# A helical minibinder against 3-demethylubiquinone-9 3-methyltransferase

The starting design was a 75-residue minibinder whose two interface helices lay against a 3-demethylubiquinone-9 3-methyltransferase from Pseudomonadota, or possibly one domain of it. Nothing was measured: every structure and outcome here came from a structure prediction model.

Target sequence: MKFVNYLFFNGNCREAFAFYAKVFDGEIVGMLTHRETPASKDVSEEWQDKIINAQLVIGDEMIMASDAPPQYRTEMSGFSVSVDTDDLAKAEAIFAALADGGTVNMPFSPTFWAKGFGMVKDKFGTPWMISSGNAE

Starting binder: SRRRRARPRARIRALLYRSSFLLSLYELVAARAAASGGGSAEVERDMRQAMELLRENAERIPDAAEELRRAEEEQ

Helix 1 of the binder ran across the target's strands, placing A14, L15, Y17 and F21 against a surface that included target V29, L32, I52, M62 and M64. Farther along, helices 1 and 2 met around target P38, in a short helical stretch that also presented K41 and D42. Each mutant was built on the template, meaning the best design so far, and compared with it.

## Around target P38 and along the rim

The first mutant was V29Q, in binder helix 1, where the valine had packed against target P38. This form of the binder was predicted to grip the target far less tightly. It had no reliable pose, so its contacts could not be read. A proline ring offers a nonpolar surface, which probably suited a compact valine better than a flexible, polar glutamine.

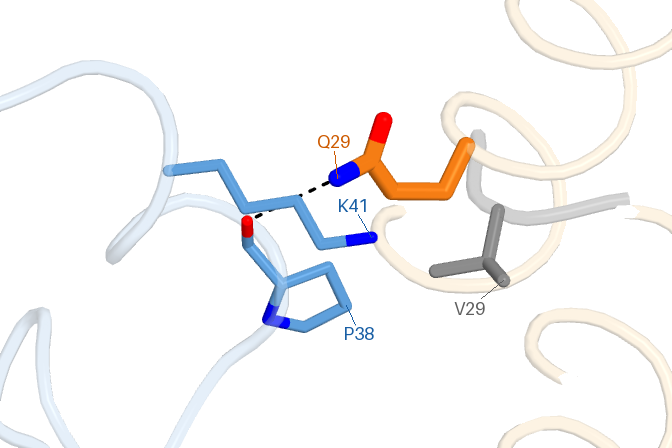
Binder V29Q near target P38 and K41, with the old side chain gray, the new one orange and target residues blue. The close-ups each come from a single predicted structure, whose polar contacts are dashed; some don't hold up in repeat predictions, and the text doesn't count them.

A10R and Q49T came together. Binder A10 had rested on target V57 and D60, while binder Q49 had hydrogen-bonded to the backbone of target E36 and touched T37 and P38. The pair is worth a look because it greatly impaired predicted binding. The model could not place the mutant with confidence. Arginine may have been too large for the alanine's space, or threonine too short to reach the backbone.

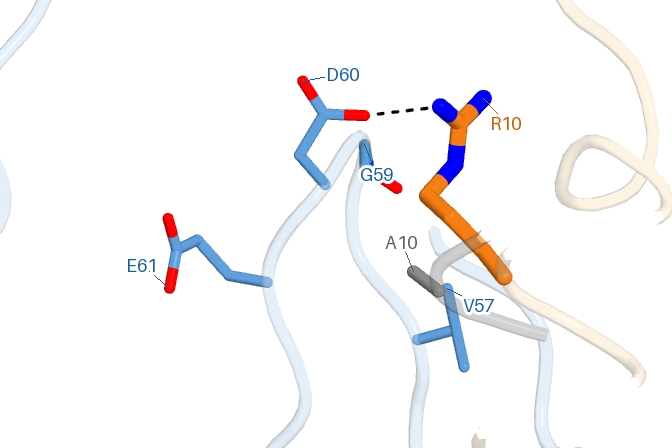
Binder A10R beside target V57, G59, D60 and E61.

D46E lengthened an acid in binder helix 2 that had packed on target P38 and formed a salt bridge with K41. Predicted binding stayed put, and the template was unchanged. Glutamate kept both interactions, which suggested that the flexible lysine could accommodate either length of acid.

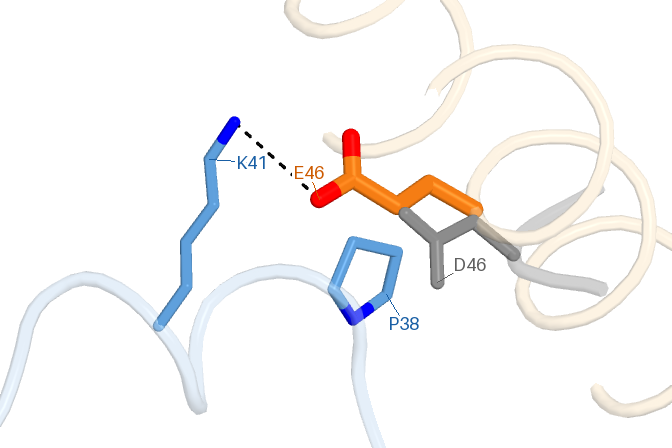
Binder D46E with target P38 and K41.

R32G removed the binder side chain that had formed a salt bridge with target D42. After this substitution, the modelled binder held on more loosely than the template did. Glycine made no lasting contact with the target. Losing the charge pair was a likely cause, although glycine also tends to destabilize helices.

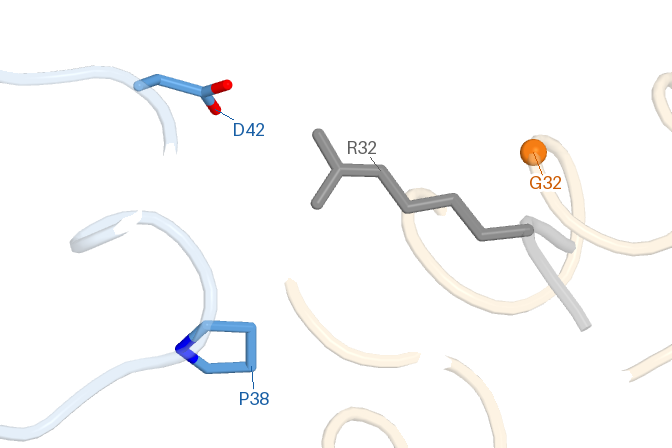
Binder R32G near target P38 and D42.

The next mutant combined R4Y, A6G, D46M and Q49N. In binder helix 1, R4 had paired with target D25, and A6 had touched V57 and made a backbone hydrogen bond with E27. In helix 2, D46 and Q49 had engaged target E36 to P38 and K41. This form was predicted to grip far less tightly, and it had no dependable pose. It removed charge partners at both ends of the interface and shortened a hydrogen-bonding side chain, so no single substitution could be blamed.

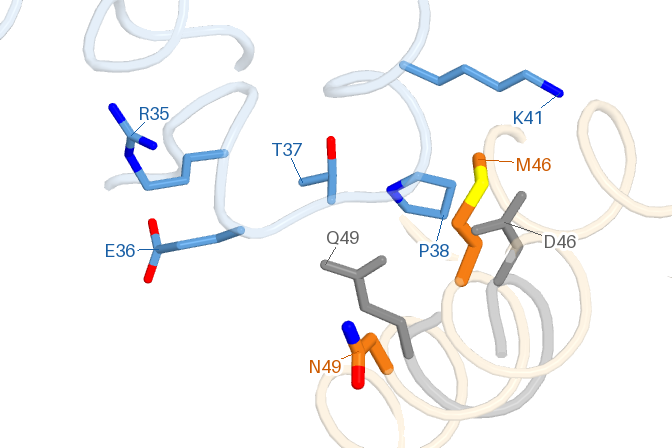
Binder D46M and Q49N beside target R35, E36, T37, P38 and K41.

## Helix 1 across the strands

L15S and L22A shrank binder leucines that had lain on target V29 and L32, respectively. They deserve a look because modelled binding was severely impaired. No trustworthy placement emerged. Leucine shields nonpolar neighbors from water, and serine and alanine probably left too little surface to do so, though their separate effects were unknown.

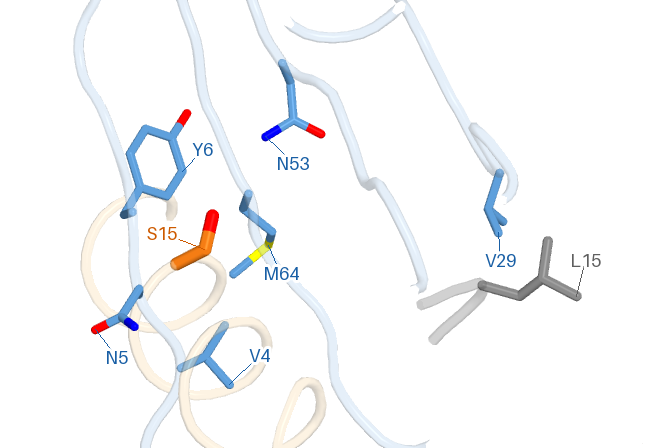
Binder L15S, laid onto the earlier design's pose, with target V4, N5, Y6, V29, N53 and M64.

R11I replaced a binder arginine that had formed a salt bridge with target E27 and packed on V29. Predicted binding stayed where it was, and the substitution was not kept. Isoleucine lost the salt bridge but touched both target V29 and V57. Added nonpolar packing may have made up for the charge pair, or that pair may have contributed little.

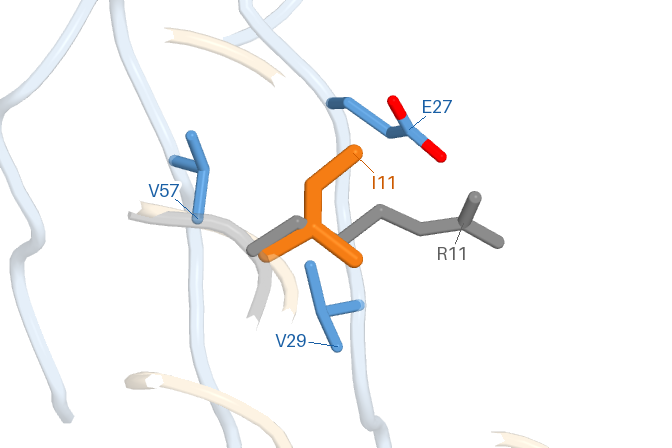
Binder R11I with target E27, V29 and V57.

R4E reversed the binder charge facing target D25, and its partner F21I replaced a ring that had nestled against target L32, I52 and N53. After both, the binder was expected to hold on far more loosely than the template, and its position became uncertain. Glutamate could have repelled the aspartate, while isoleucine may not have covered the patch that the broad phenylalanine did.

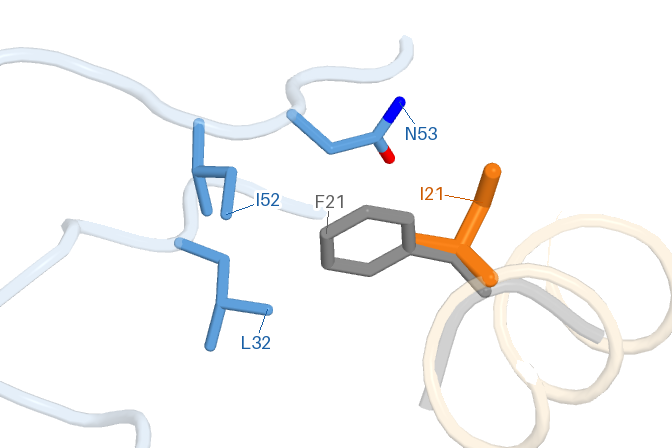
Binder F21I against target L32, I52 and N53.

## The target's T37 loop and the neighboring strands

L25Y and L53V changed leucines in binder helices 1 and 2, both of which had packed on target T37. This form was predicted to grip far less tightly. With no credible pose, the cause stayed open. Tyrosine added bulk and a hydroxyl, whereas valine shortened the reach and is less comfortable in a helix.

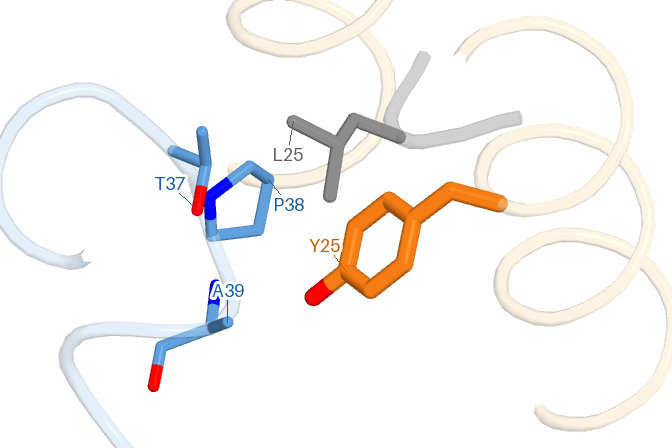
Binder L25Y near target T37, P38 and A39.

P8T and A50V followed. Binder P8, in helix 1, had made no regular target contact, and A50, in helix 2, had touched target P38. The pair merits a look because it improved predicted binding, and it became the template.

Binder T8 remained out of contact and V50 stayed on P38. Binder R32 gained a hydrogen bond to the P38 backbone while coming near the like charge of target K41, and binder L53 eased away from T37. Valine may have fitted the ring more snugly, and removing the binder's proline may have steadied helix 1, but neither substitution was tested alone.

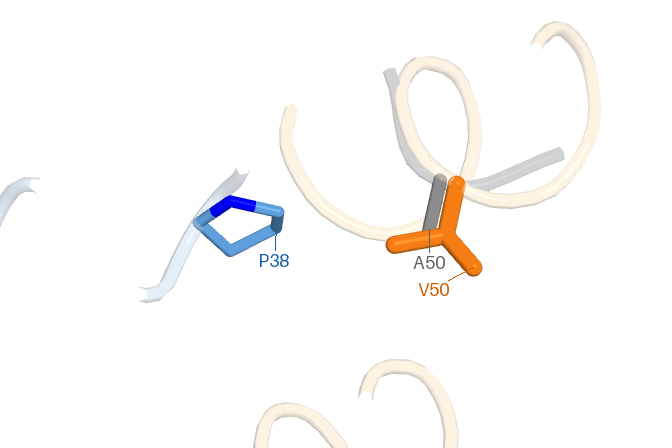
Binder A50V against target P38.

R18L and L25F were made on this new template. Binder R18 had lain along target G30 and L32, and L25 against T37. Predicted binding went down. Binder L18 touched target L32 and Q55 but lost G30, while F25 spread over T37, P38, A39 and I52. Wider contact therefore did not guarantee a better design. The arginine's long reach may have been missed, or the ring may have crowded the site.

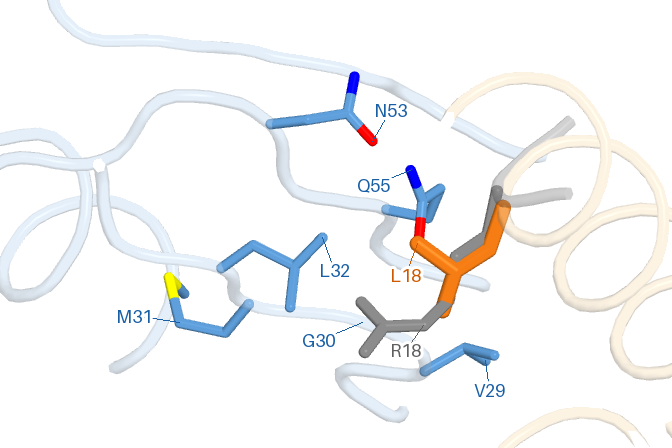
Binder R18L among target V29, G30, M31, L32, N53 and Q55.

R7H, Y17E, L22I and R48Q arrived together. In this template, binder R7 only grazed target V57 and G59, Y17 packed on V4, M62 and M64, L22 brushed L32, and R48 had no steady partner. After these substitutions, the binder was predicted to hold on more tightly than the template, and all were carried forward.

Binder H7 hydrogen-bonded to target E27 and the G59 backbone and packed on V57 and G59. Binder E17 kept the methionines but lost V4, I22 still only brushed L32, and Q48 made no contact. The histidine, whose ring can both donate and accept hydrogen bonds, offered the most visible explanation, but the gain belonged to the group.

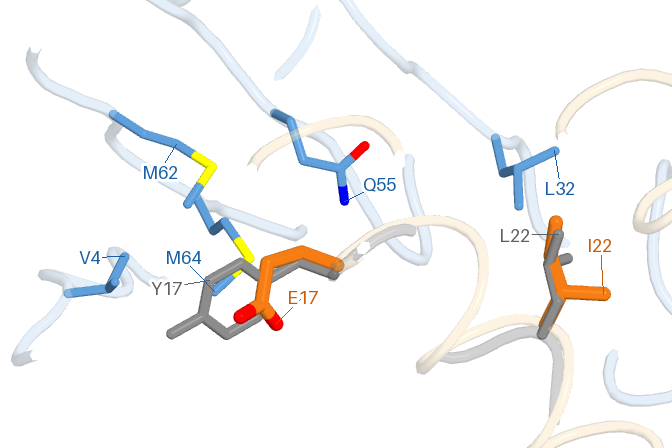
Binder Y17E and L22I with target V4, L32, Q55, M62 and M64.

The next mutant carried A14Q, E17H, R18S and L53F. Binder A14 had sat against target V29, Q55 and M62, E17 on M62 and M64, and R18 on G30 and L32. Binder L53 had only skimmed target L32, E36 and T37. This form was predicted to grip far less tightly and could not be reliably positioned. Glutamine may have overfilled the space at binder position 14, and serine probably gave up the arginine's packing, although the other substitutions could also have contributed.

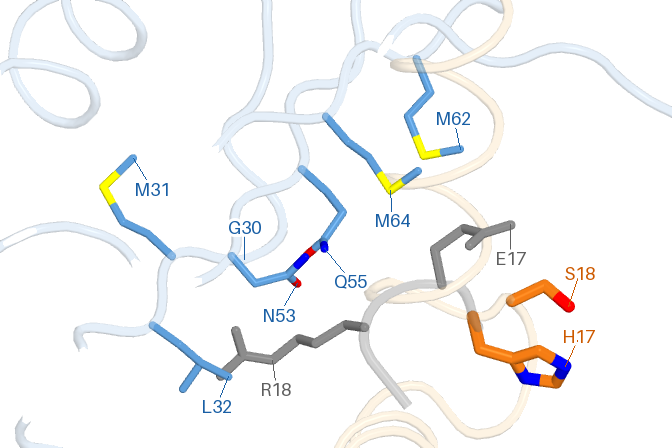
Binder R18S and E17H, laid onto the earlier design's pose, with target G30, M31, L32, N53, Q55, M62 and M64.

## Binder positions outside the contact surface

P62R replaced a proline in binder helix 2 that had no steady contact with the target. It is worth a look because it improved predicted binding, and this mutant became the template. The arginine made no contact either, and binder A10 lost its packing on target V57, so the contacts did not explain the gain. Proline lacks the backbone NH that helices use for hydrogen bonding, and replacing it may have helped the binder keep its shape.

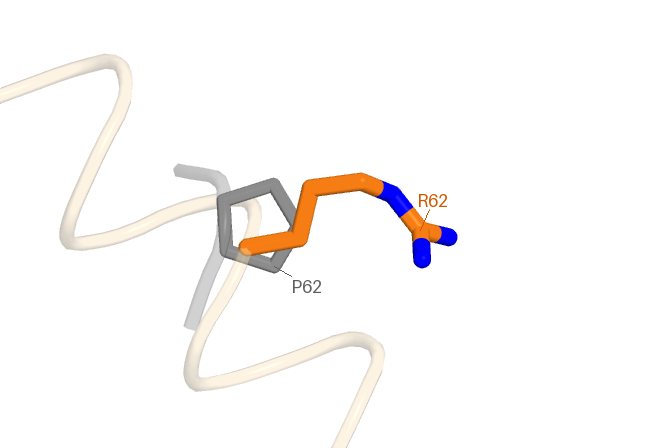
Binder P62R, with no target residue close enough to draw.

A34R changed a noncontacting alanine in binder helix 1. Computed binding stayed put, and the template stood. The arginine found no partner, which probably explained the indifference. Elsewhere, binder R13 traded packing on target M62 for a hydrogen bond to the D60 backbone.

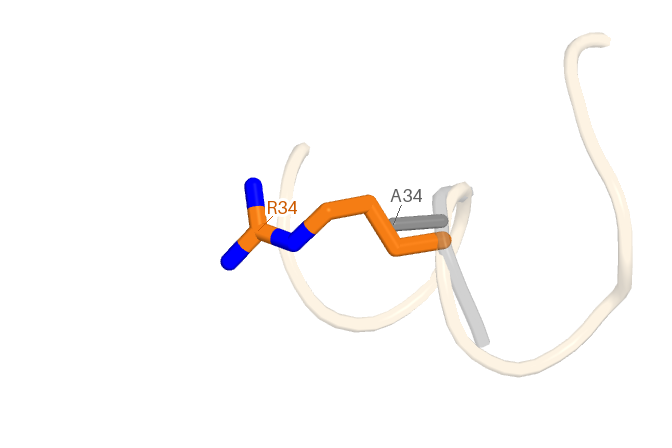
Binder A34R, with no target residue in range.

A31R and E73A altered binder helices 1 and 2 at positions that had not engaged the target. Afterward, the modelled binder held on about as tightly as the template. Neither new side chain made contact, so the added net positive charge apparently mattered little there.

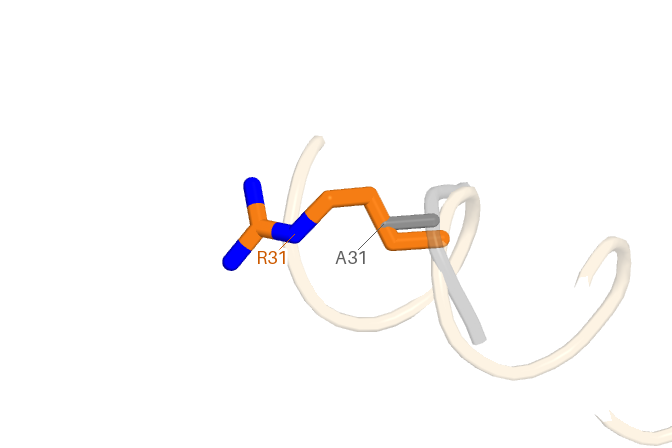
Binder A31R, with no target residue near enough to show.

A34R returned with E74A, which removed another noncontacting acid from binder helix 2. This form was predicted to grip just as tightly as the template. Both positions stayed clear of the target, and binder R13 again reached the target D60 backbone, seemingly without benefit.

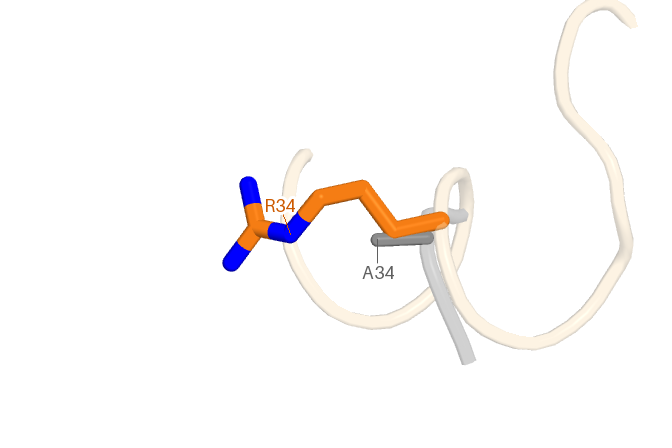
Binder A34R in the double mutant, with no target residue close enough to draw.

R4E was then made alone, on a template in which binder R4 no longer had a steady target contact. It deserves a look because it did not move predicted binding. Glutamate was also out of contact, so its charge probably had little to act on. This cast some suspicion on F21I in the earlier pairing without settling the matter, since R4 had then been paired with target D25.

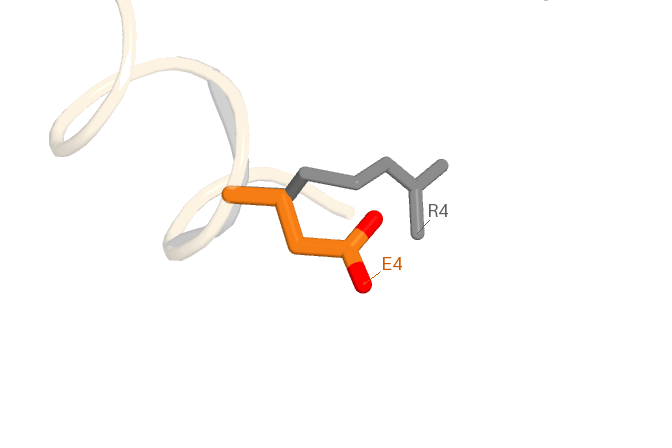
Binder R4E, with no target residue nearby to show.

D63R and A64S changed adjacent residues in binder helix 2, neither of which had engaged the target. Predicted binding stayed level, and they were not kept. Both new side chains remained out of contact. Binder A10 regained target V57 and binder R13 exchanged M62 for the D60 backbone, shifts that apparently had little net effect.

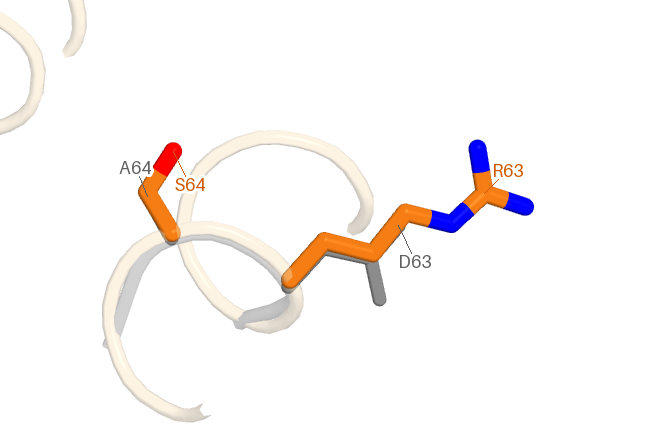
Binder D63R and A64S, with no target residue in range.

## What the target wants from a binder

The best design was the P62R template, carrying R7H, P8T, Y17E, L22I, R48Q, A50V and P62R. It was predicted to bind far better than the start, with a confidently modelled interface.

Final binder: SRRRRAHTRARIRALLERSSFILSLYELVAARAAASGGGSAEVERDMQQVMELLRENAERIRDAAEELRRAEEEQ

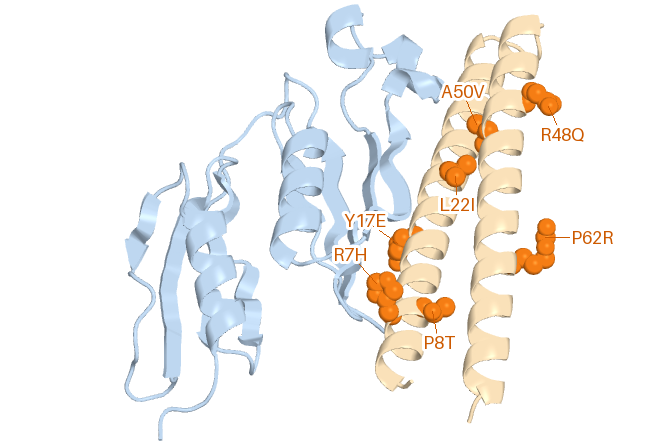
The final complex, with the target pale blue, the binder pale orange and the side chains that differ from the start as orange spheres.

Across the target's strands, the predictions favored keeping small residues at binder 10 and 14, leucine at 15, the long arginine at 18, and phenylalanine at 21 against target L32 and I52. Histidine at binder 7 suited target E27 and G59. These preferences came from combined substitutions and remain tentative. Binder 11 accepted arginine or isoleucine, and binder 17 did not require an aromatic ring.

Around target P38, the predictions favored compact nonpolar side chains, with valine at binder 29 and, less certainly, at 50. They also favored complementary charges: arginine at binder 32 for target D42, and either acid at 46 for K41. The best design retained binder L25 on target T37, E42 paired with K41, and Q49 and R60 hydrogen-bonded to the target backbone at E36 and V29.

The predictions argued against glutamine at binder 29 and glycine at 32, and more tentatively against enlarging the interface alanines at 10 and 14, shrinking the leucines or putting a ring at 25. Away from the interface, both proline replacements occurred in improved designs, while the other changes of charge made little predicted difference.